User: The target is an NTPase from Euryarchaeota.

Target sequence: MIIVITGEKHVGKTTVLKKIIENLGKDIFGVISESFNDGFWVEDLNTKEKRVLASKNKIGFKLRGYYFDPEVIKFVKKALERKGEILVYDEIGYLEMNGFIDVFKYLKKNSIVIVRKDILKDVLKKMDEYKVFTVTKKNRNVIANKILELCNNIF

Starting minibinder: SPKEADFTKFEKDLKKIKDPKKAFRIFLKYLKLFVEALANSGKRELGIRNIASLVKAGINAGVVTLEQAEKLMKENGATKEEIEEVRKRVQ

The two are predicted to dock like this:
């Protein structure tokens, strides 16, 4: 079962995800991402190491307005290959849909993923068994407990 | 297009590298990444265009010939058809 968290930009999807994983009580692995002024950090959930995954002004190739460093892509791939009960992946976006990080081969495990709203339909076509939760400003303070209850029943 | 990878800055950065072996290793790292992405994505036309753009950047920077790039693609798992399509776009 894949738990899919989606919603508008900056609605608080990562905050919801953090609340879930803090209370799940299982061995987790994977990555979370956080925005900053000029791009995105990515954090390996096992090592707590952080890297700049995407920026507007760094060396690399440019894709969709951001520069990506192949070494940070390798860092993410390494995080996906760690051992754990539940894969956590924040966020499935254009790197993954263009094949630079083949996250979908790892989604055979029980997983919790954040997916960009604008590509959600395309991402879901690559999944067999999933449940979608949409974070909104109205529900963001309570939806984490709803998702956590489901995870405790099915993980 | 906004969907395609842009190698303008990459080409400039390669041209600044004085050690040819280092420049070649960096080019190869990107070529491997993009050949893998082509295989993983299912977006064949986009993947081919991206590789062609990368190869053009490497040629323009004096790091690789087209023939060398084709050989590297083959060694990293690109099919004969994919290599031919890249060749057509680079020429």
């Amino acid at each position: 079962m894949i738990i899919v968290i989606t919603g508008e930009k900056h609605v608080g999807k990562t905050t919801v995800l953090k609340k879930i994983i803090e209370n799940l009580g299982k061995d987790i692995f994977g990555v979370i991402s956080e925005s900053f002024n000029d791009g995105f950090w990515v954090e390996d959930l096992n090592t707590k190491e952080k890297r700049v995954l995407a920026s507007k002004n760094k060396i690399g190739f440019k894709l969709r307005g951001y520069y990506f460093d192949p070494e940070v892509i390798k860092f993410v791939k390494k995080a996906l290959e760690r051992k754990g009960e539940i894969l956590v992946y924040d966020e499935i976006g254009y790197l993954e849909m263009n094949g630079f990080i083949d996250v979908f081969k790892y989604l055979k495990k029980n997983s919790i993923v954040i997916v960009r709203k604008d590509i959600l339909k395309d991402v879901l076509k690559k999944m067999d068994e999933y449940k979608v939760f949409t974070v909104t400003k109205k529900n963001r303070n309570v939806i984490a407990n709803k998702i956590l209850e489901l995870c405790n029943n099915i993980f | 297009s906004p969907k395609e990878a842009d190698f303008t800055k990459f080409e400039k950065d390669l041209k600044k590298i004085k050690d040819p072996k280092k420049a070649f290793r960096i080019f190869l790292k990107y070529l491997k990444l993009f050949v893998e992405a082509l295989a993983n994505s299912g977006k064949r036309e986009l993947g081919i265009r991206n590789i062609a753009s990368l190869v053009k950047a490497g040629i323009n920077a004096g790091v690789v010939t087209l023939e060398q790039a084709e050989k590297l693609m083959k060694e990293n798992g690109a099919t004969k058809e994919e290599i031919e399509e890249v060749r057509k776009r680079v020429q």

All the structures and outcomes discussed here are computed predictions, not laboratory measurements.

What happens in the first trial, with the binder mutation F34H?

Model: The design is predicted to bind worse, so Phe34 stays. From the binder's second helix, Phe34 rests against the target's Phe61 and Phe100. Histidine reaches both, but its smaller, more polar ring probably suits this hydrophobic patch less well. Elsewhere, binder Ala5 gains contact with target Phe61, and binder Lys43 loses its hydrogen bond to target Asn98.

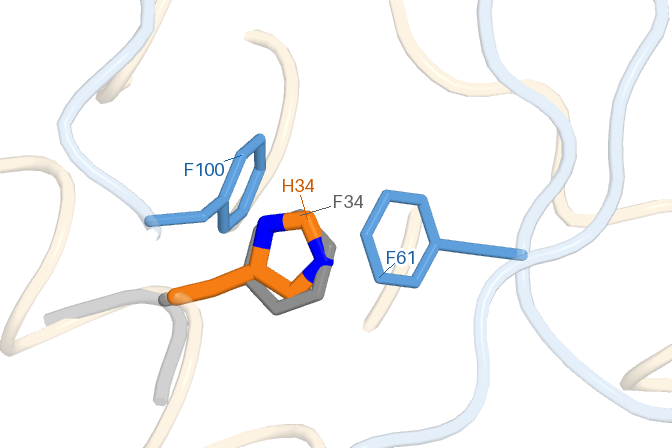
F34H, with the old side chain in gray, the new one in orange, and target Phe61 and Phe100 in blue. These views use one predicted model apiece and draw its polar contacts as dashes; only those that persist from model to model count as bonds in the text.

User: What about F34L at the same position?

Model: Predicted affinity falls, and Phe34 is again retained. Leucine keeps the contact with target Phe100 but not with Phe61. Binder Lys9 gains a hydrogen bond to the backbone of target Lys58, binder Lys3 no longer sits near target Arg64, and the Lys43 hydrogen bond is lost. Together, the two trials suggest that this site favors a side chain that is both large and nonpolar.

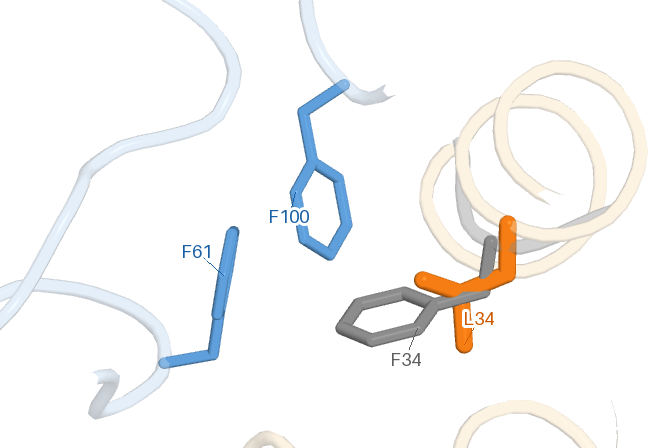
F34L beside target Phe61 and Phe100.

User: How do K3V, L33H and S41N fare together?

Model: They are predicted to bind far worse, and none is kept. Leu33, in the binder's second helix, nestles among target Phe61, Pro70, Ile73 and Phe100, whereas histidine retains only Pro70.

The other mutations add contacts. Val3, in the binder's opening loop, removes a positive charge near target Arg64 and lies against that residue, Leu63 and Tyr94. Asn41, in the second helix, keeps serine's contact with target Asn98, adds Gly99 and hydrogen bonds to the Met97 backbone. Binder Asp6 also settles against target Lys62, while binder Lys43 loses its hydrogen bond. Lost hydrophobic contact at position 33 is a plausible cause, but this trial cannot separate the mutations.

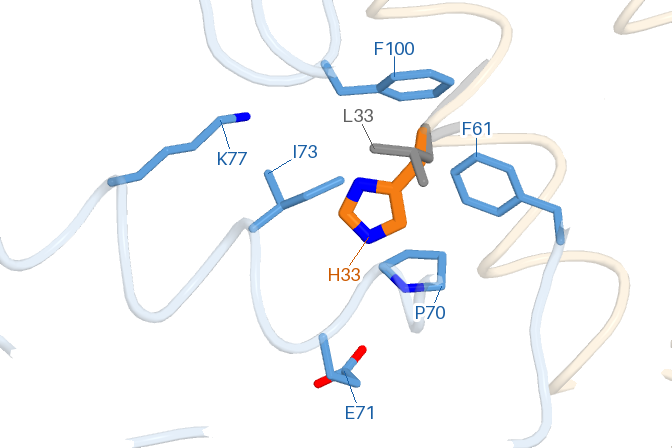
L33H with target Phe61, Pro70, Glu71, Ile73, Lys77 and Phe100.

User: What does K9Q do?

Model: Predicted affinity rises, making this the best design so far. Lys9, in the binder's first helix, leans on target Tyr67. Glutamine keeps that contact and also meets target Lys58. A neutral side chain may sit more easily beside that lysine, at least in this version of the binder.

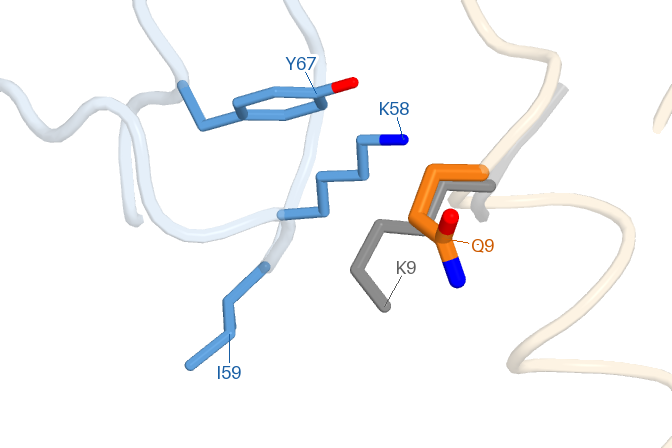
K9Q near target Lys58, Ile59 and Tyr67.

User: With Gln9 carried forward, what is the effect of N40E?

Model: Predicted affinity falls sharply, so Asn40 stays. This residue of the binder's second helix hydrogen bonds to the backbone of target Gly99 and fits against Gly99 and Asp102. Glutamate gives up those contacts and places a negative charge near Asp102, and binder Lys43 loses its bond to target Asn98. Charge repulsion probably compounds the loss of the amide, which can donate a hydrogen bond where a carboxylate cannot.

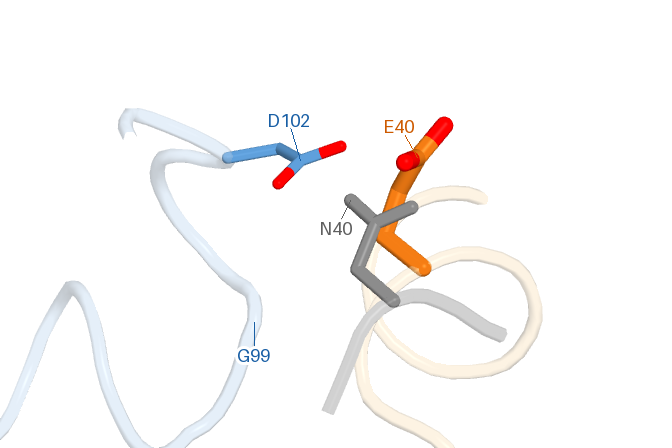
N40E beside target Gly99 and Asp102.

User: How does F10L turn out?

Model: It is predicted to bind better, and Leu10 joins Gln9 in the best design so far. At this position in the binder's first helix, both phenylalanine and leucine only graze target Gly60, so the contacts do not explain the gain.

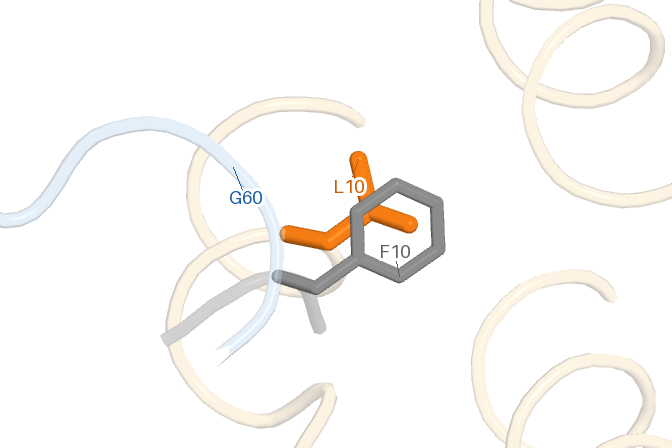
F10L next to target Gly60.

User: And P2V?

Model: This variant is predicted to bind worse and is set aside. Pro2, in the binder's opening loop, has only faint contact with target Arg64. Valine brushes both Arg64 and Asn98, and binder Lys3 is no longer close to Arg64. None of that accounts for the decline, although proline's rigidity might help shape the loop.

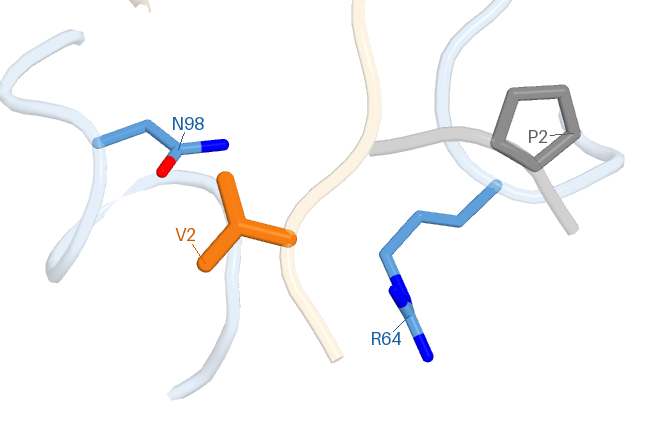
P2V with target Arg64 and Asn98, the old binder overlaid on the new pose.

User: What comes of S41A?

Model: Predicted affinity is about the same, and the best design so far keeps Ser41. Serine and alanine both sit against target Asn98 from the end of the binder's second helix, which suggests that the hydroxyl contributes little.

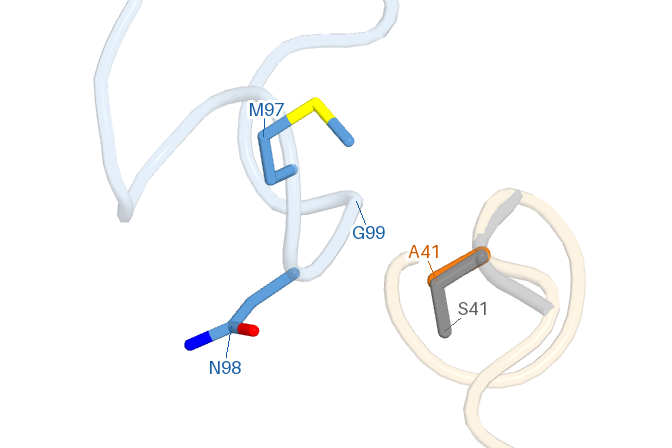
S41A with target Met97, Asn98 and Gly99.

User: What happens with L33K?

Model: The design is predicted to bind far worse, so Leu33 remains. Lysine abandons the target's Phe61, Pro70, Ile73 and Phe100 and lies against Lys74 instead. Binder Lys29 also stops resting on target Pro70 and Glu71, and binder Lys43 loses its hydrogen bond. A backbone hydrogen bond appears between binder Pro2 and target Arg64, and binder Ala5 meets target Phe61, but these do not compensate.

Burying a charge among hydrophobic residues is costly, which probably explains the shift. The result also supports the suspicion that L33H hurt the earlier combination.

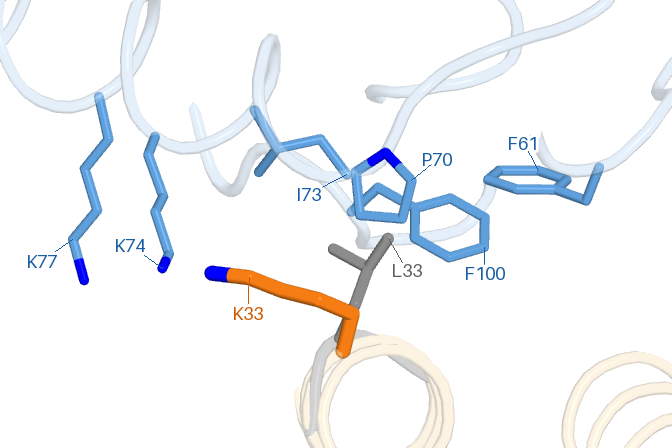
L33K with target Phe61, Pro70, Ile73, Lys74, Lys77 and Phe100.

User: How does the binder respond to D6Y?

Model: Its predicted affinity falls steeply, and the mutation is dropped. Asp6, in the binder's opening loop, forms a backbone-to-backbone hydrogen bond with target Lys62. With tyrosine, the binder cannot be placed reliably on the target, so its new contacts are uncertain. The bulky ring may disturb the loop, or a negative charge may matter beside that lysine.

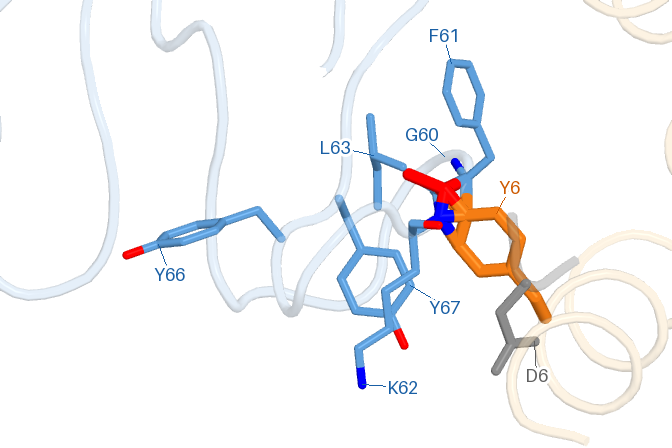
D6Y with target Gly60, Phe61, Lys62, Leu63, Tyr66 and Tyr67.

User: What about N40Y?

Model: It is predicted to bind worse, leaving Asn40 in place. Tyrosine still lies against target Gly99 and Asp102 but lacks the hydrogen bond to the Gly99 backbone. Binder Ser41 and Lys43 both lose their hold on target Asn98 too. Since both replacements for Asn40 forfeit the backbone bond, it probably matters, and glutamate's charge may explain why that mutation costs more.

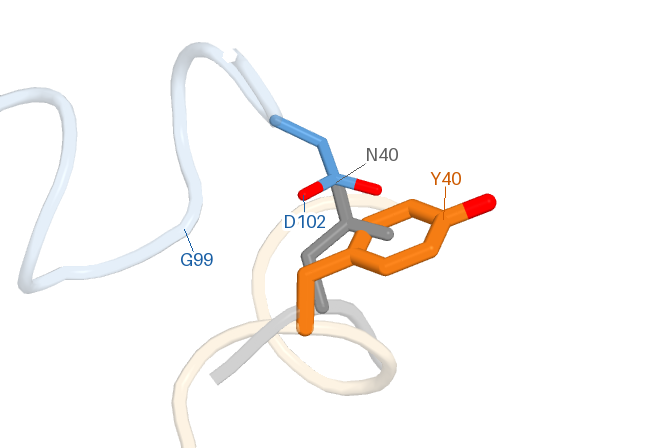
N40Y beside target Gly99 and Asp102.

User: What is the result of combining K3D, K29L and Y30H?

Model: Predicted affinity rises, and all three enter the best design so far. In the binder's opening loop, Lys3 puts a positive charge near target Arg64. Aspartate forms a salt bridge with that arginine instead, and also touches and hydrogen bonds to target Asn98.

In the binder's second helix, Leu29 stays against target Glu71 but gives up lysine's salt bridge to it and the contact with Pro70. His30 keeps tyrosine's contacts with target Phe61 and Pro70 while losing Gly60. Binder Pro2 and Gln9 also gain contact with target Arg64 and Tyr67, respectively. Turning repulsion into attraction at position 3 is an appealing explanation, but no trial isolates it, so the credit belongs to the set.

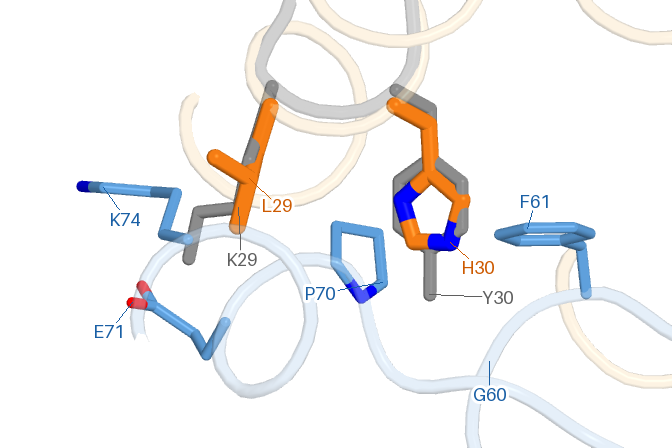
Y30H and K29L with target Gly60, Phe61, Pro70, Glu71 and Lys74.

User: What if Q9K puts the starting lysine back?

Model: Predicted affinity is essentially unchanged, so Gln9 stays. Glutamine rests against target Lys58 and Tyr67, while lysine keeps Tyr67 and hydrogen bonds to the Lys58 backbone. Binder His30 also gains a hydrogen bond to the backbone of target Phe61. These bonds may offset any cost of the restored charge, and glutamine's earlier advantage seems to depend on the rest of the binder.

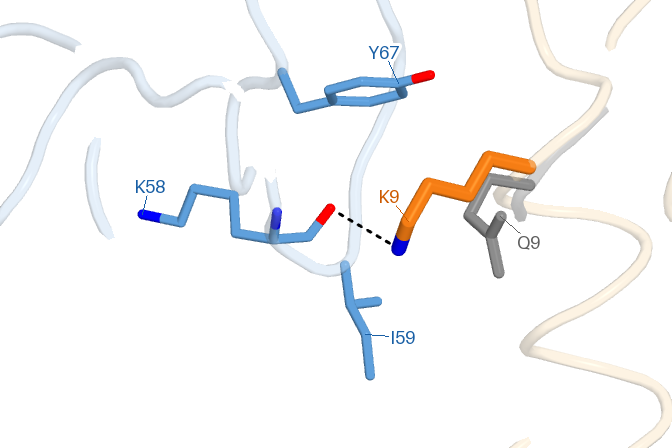
Q9K near target Lys58, Ile59 and Tyr67.

User: How do L10A, D13A and E36I do as a group?

Model: The combination is predicted to bind far worse, and none of it is carried forward. In the binder's first helix, Ala10 skims target Gly60 much as leucine does, and Ala13 loses aspartate's marginal contact with target Lys58. In the second helix, Glu36 forms a salt bridge with target Lys77, whereas isoleucine makes only glancing contact with Lys77 and Gly99. Binder Ala37 also comes away from target Gly99.

The broken salt bridge is the most visible suspect. However, position 10 has already affected the prediction without a clear change in contacts, so the blame cannot be assigned to one mutation.

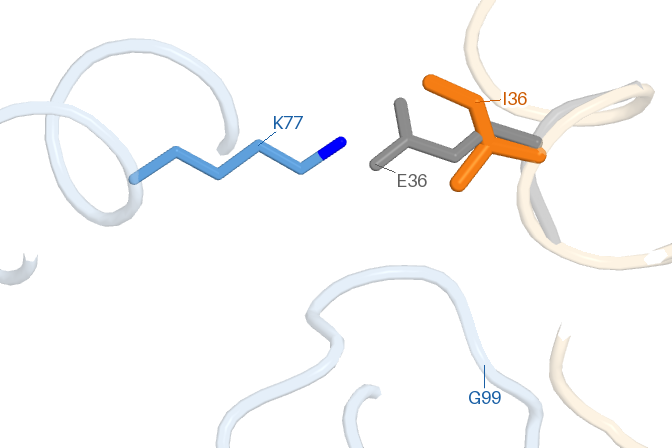
E36I with target Lys77 and Gly99.

User: And D6E?

Model: It is predicted to bind about as well as the best design so far, which keeps Asp6. Both acidic residues lie against target Lys62 and make the same backbone-to-backbone hydrogen bond with it. Alongside D6Y, this suggests that the loop accepts a slightly longer acid much more readily than a bulky, uncharged ring.

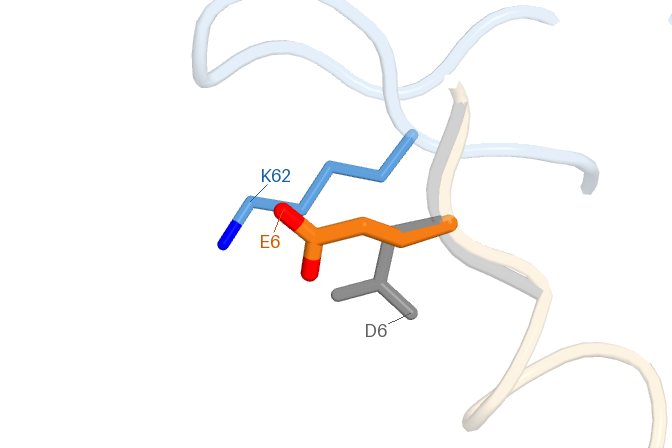
D6E beside target Lys62.

User: Which design comes out best overall?

Model: The one carrying K3D, K9Q, F10L, K29L and Y30H. It is predicted to bind far better than the starting design, and its interface is modelled with confidence.

Its sequence is: SPDEADFTQLEKDLKKIKDPKKAFRIFLLHLKLFVEALANSGKRELGIRNIASLVKAGINAGVVTLEQAEKLMKENGATKEEIEEVRKRVQ

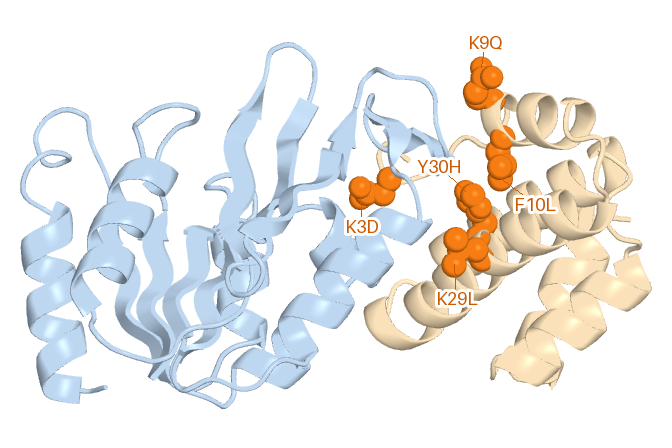
The whole final complex, with the target in pale blue, the binder in pale orange and the side chains that differ from the start as orange spheres.

User: What does this target want from a binder?

Model: The predictions favor a hydrophobic center, with binder Leu33 and Phe34 covering the target's Phe61, Pro70, Ile73 and Phe100. Leucine is preferred at 33, and a large nonpolar ring at 34. Binder Phe7 and Ala37 also touch this patch, though no trial varies them.

Around that center, they favor complementary charges and hydrogen bonds to the target's backbone. That means asparagine at binder position 40 for target Gly99, and either acidic residue at 6 beside target Lys62. Acids at 3 and 36, facing target Arg64 and Lys77, also appear favorable, although the evidence comes only from combined mutations, as it does for binder Leu29 and His30. Leucine is preferred to phenylalanine at 10 for reasons the contacts do not show, glutamine at 9 helps in one setting but is neutral in another, and position 41 accepts serine or alanine.

The predictions argue against a charged or polar residue at binder position 33, a smaller or more polar one at 34, tyrosine at 6 and valine in place of Pro2. They also disfavor giving up the amide at 40, especially for a negative charge beside the target's Asp102.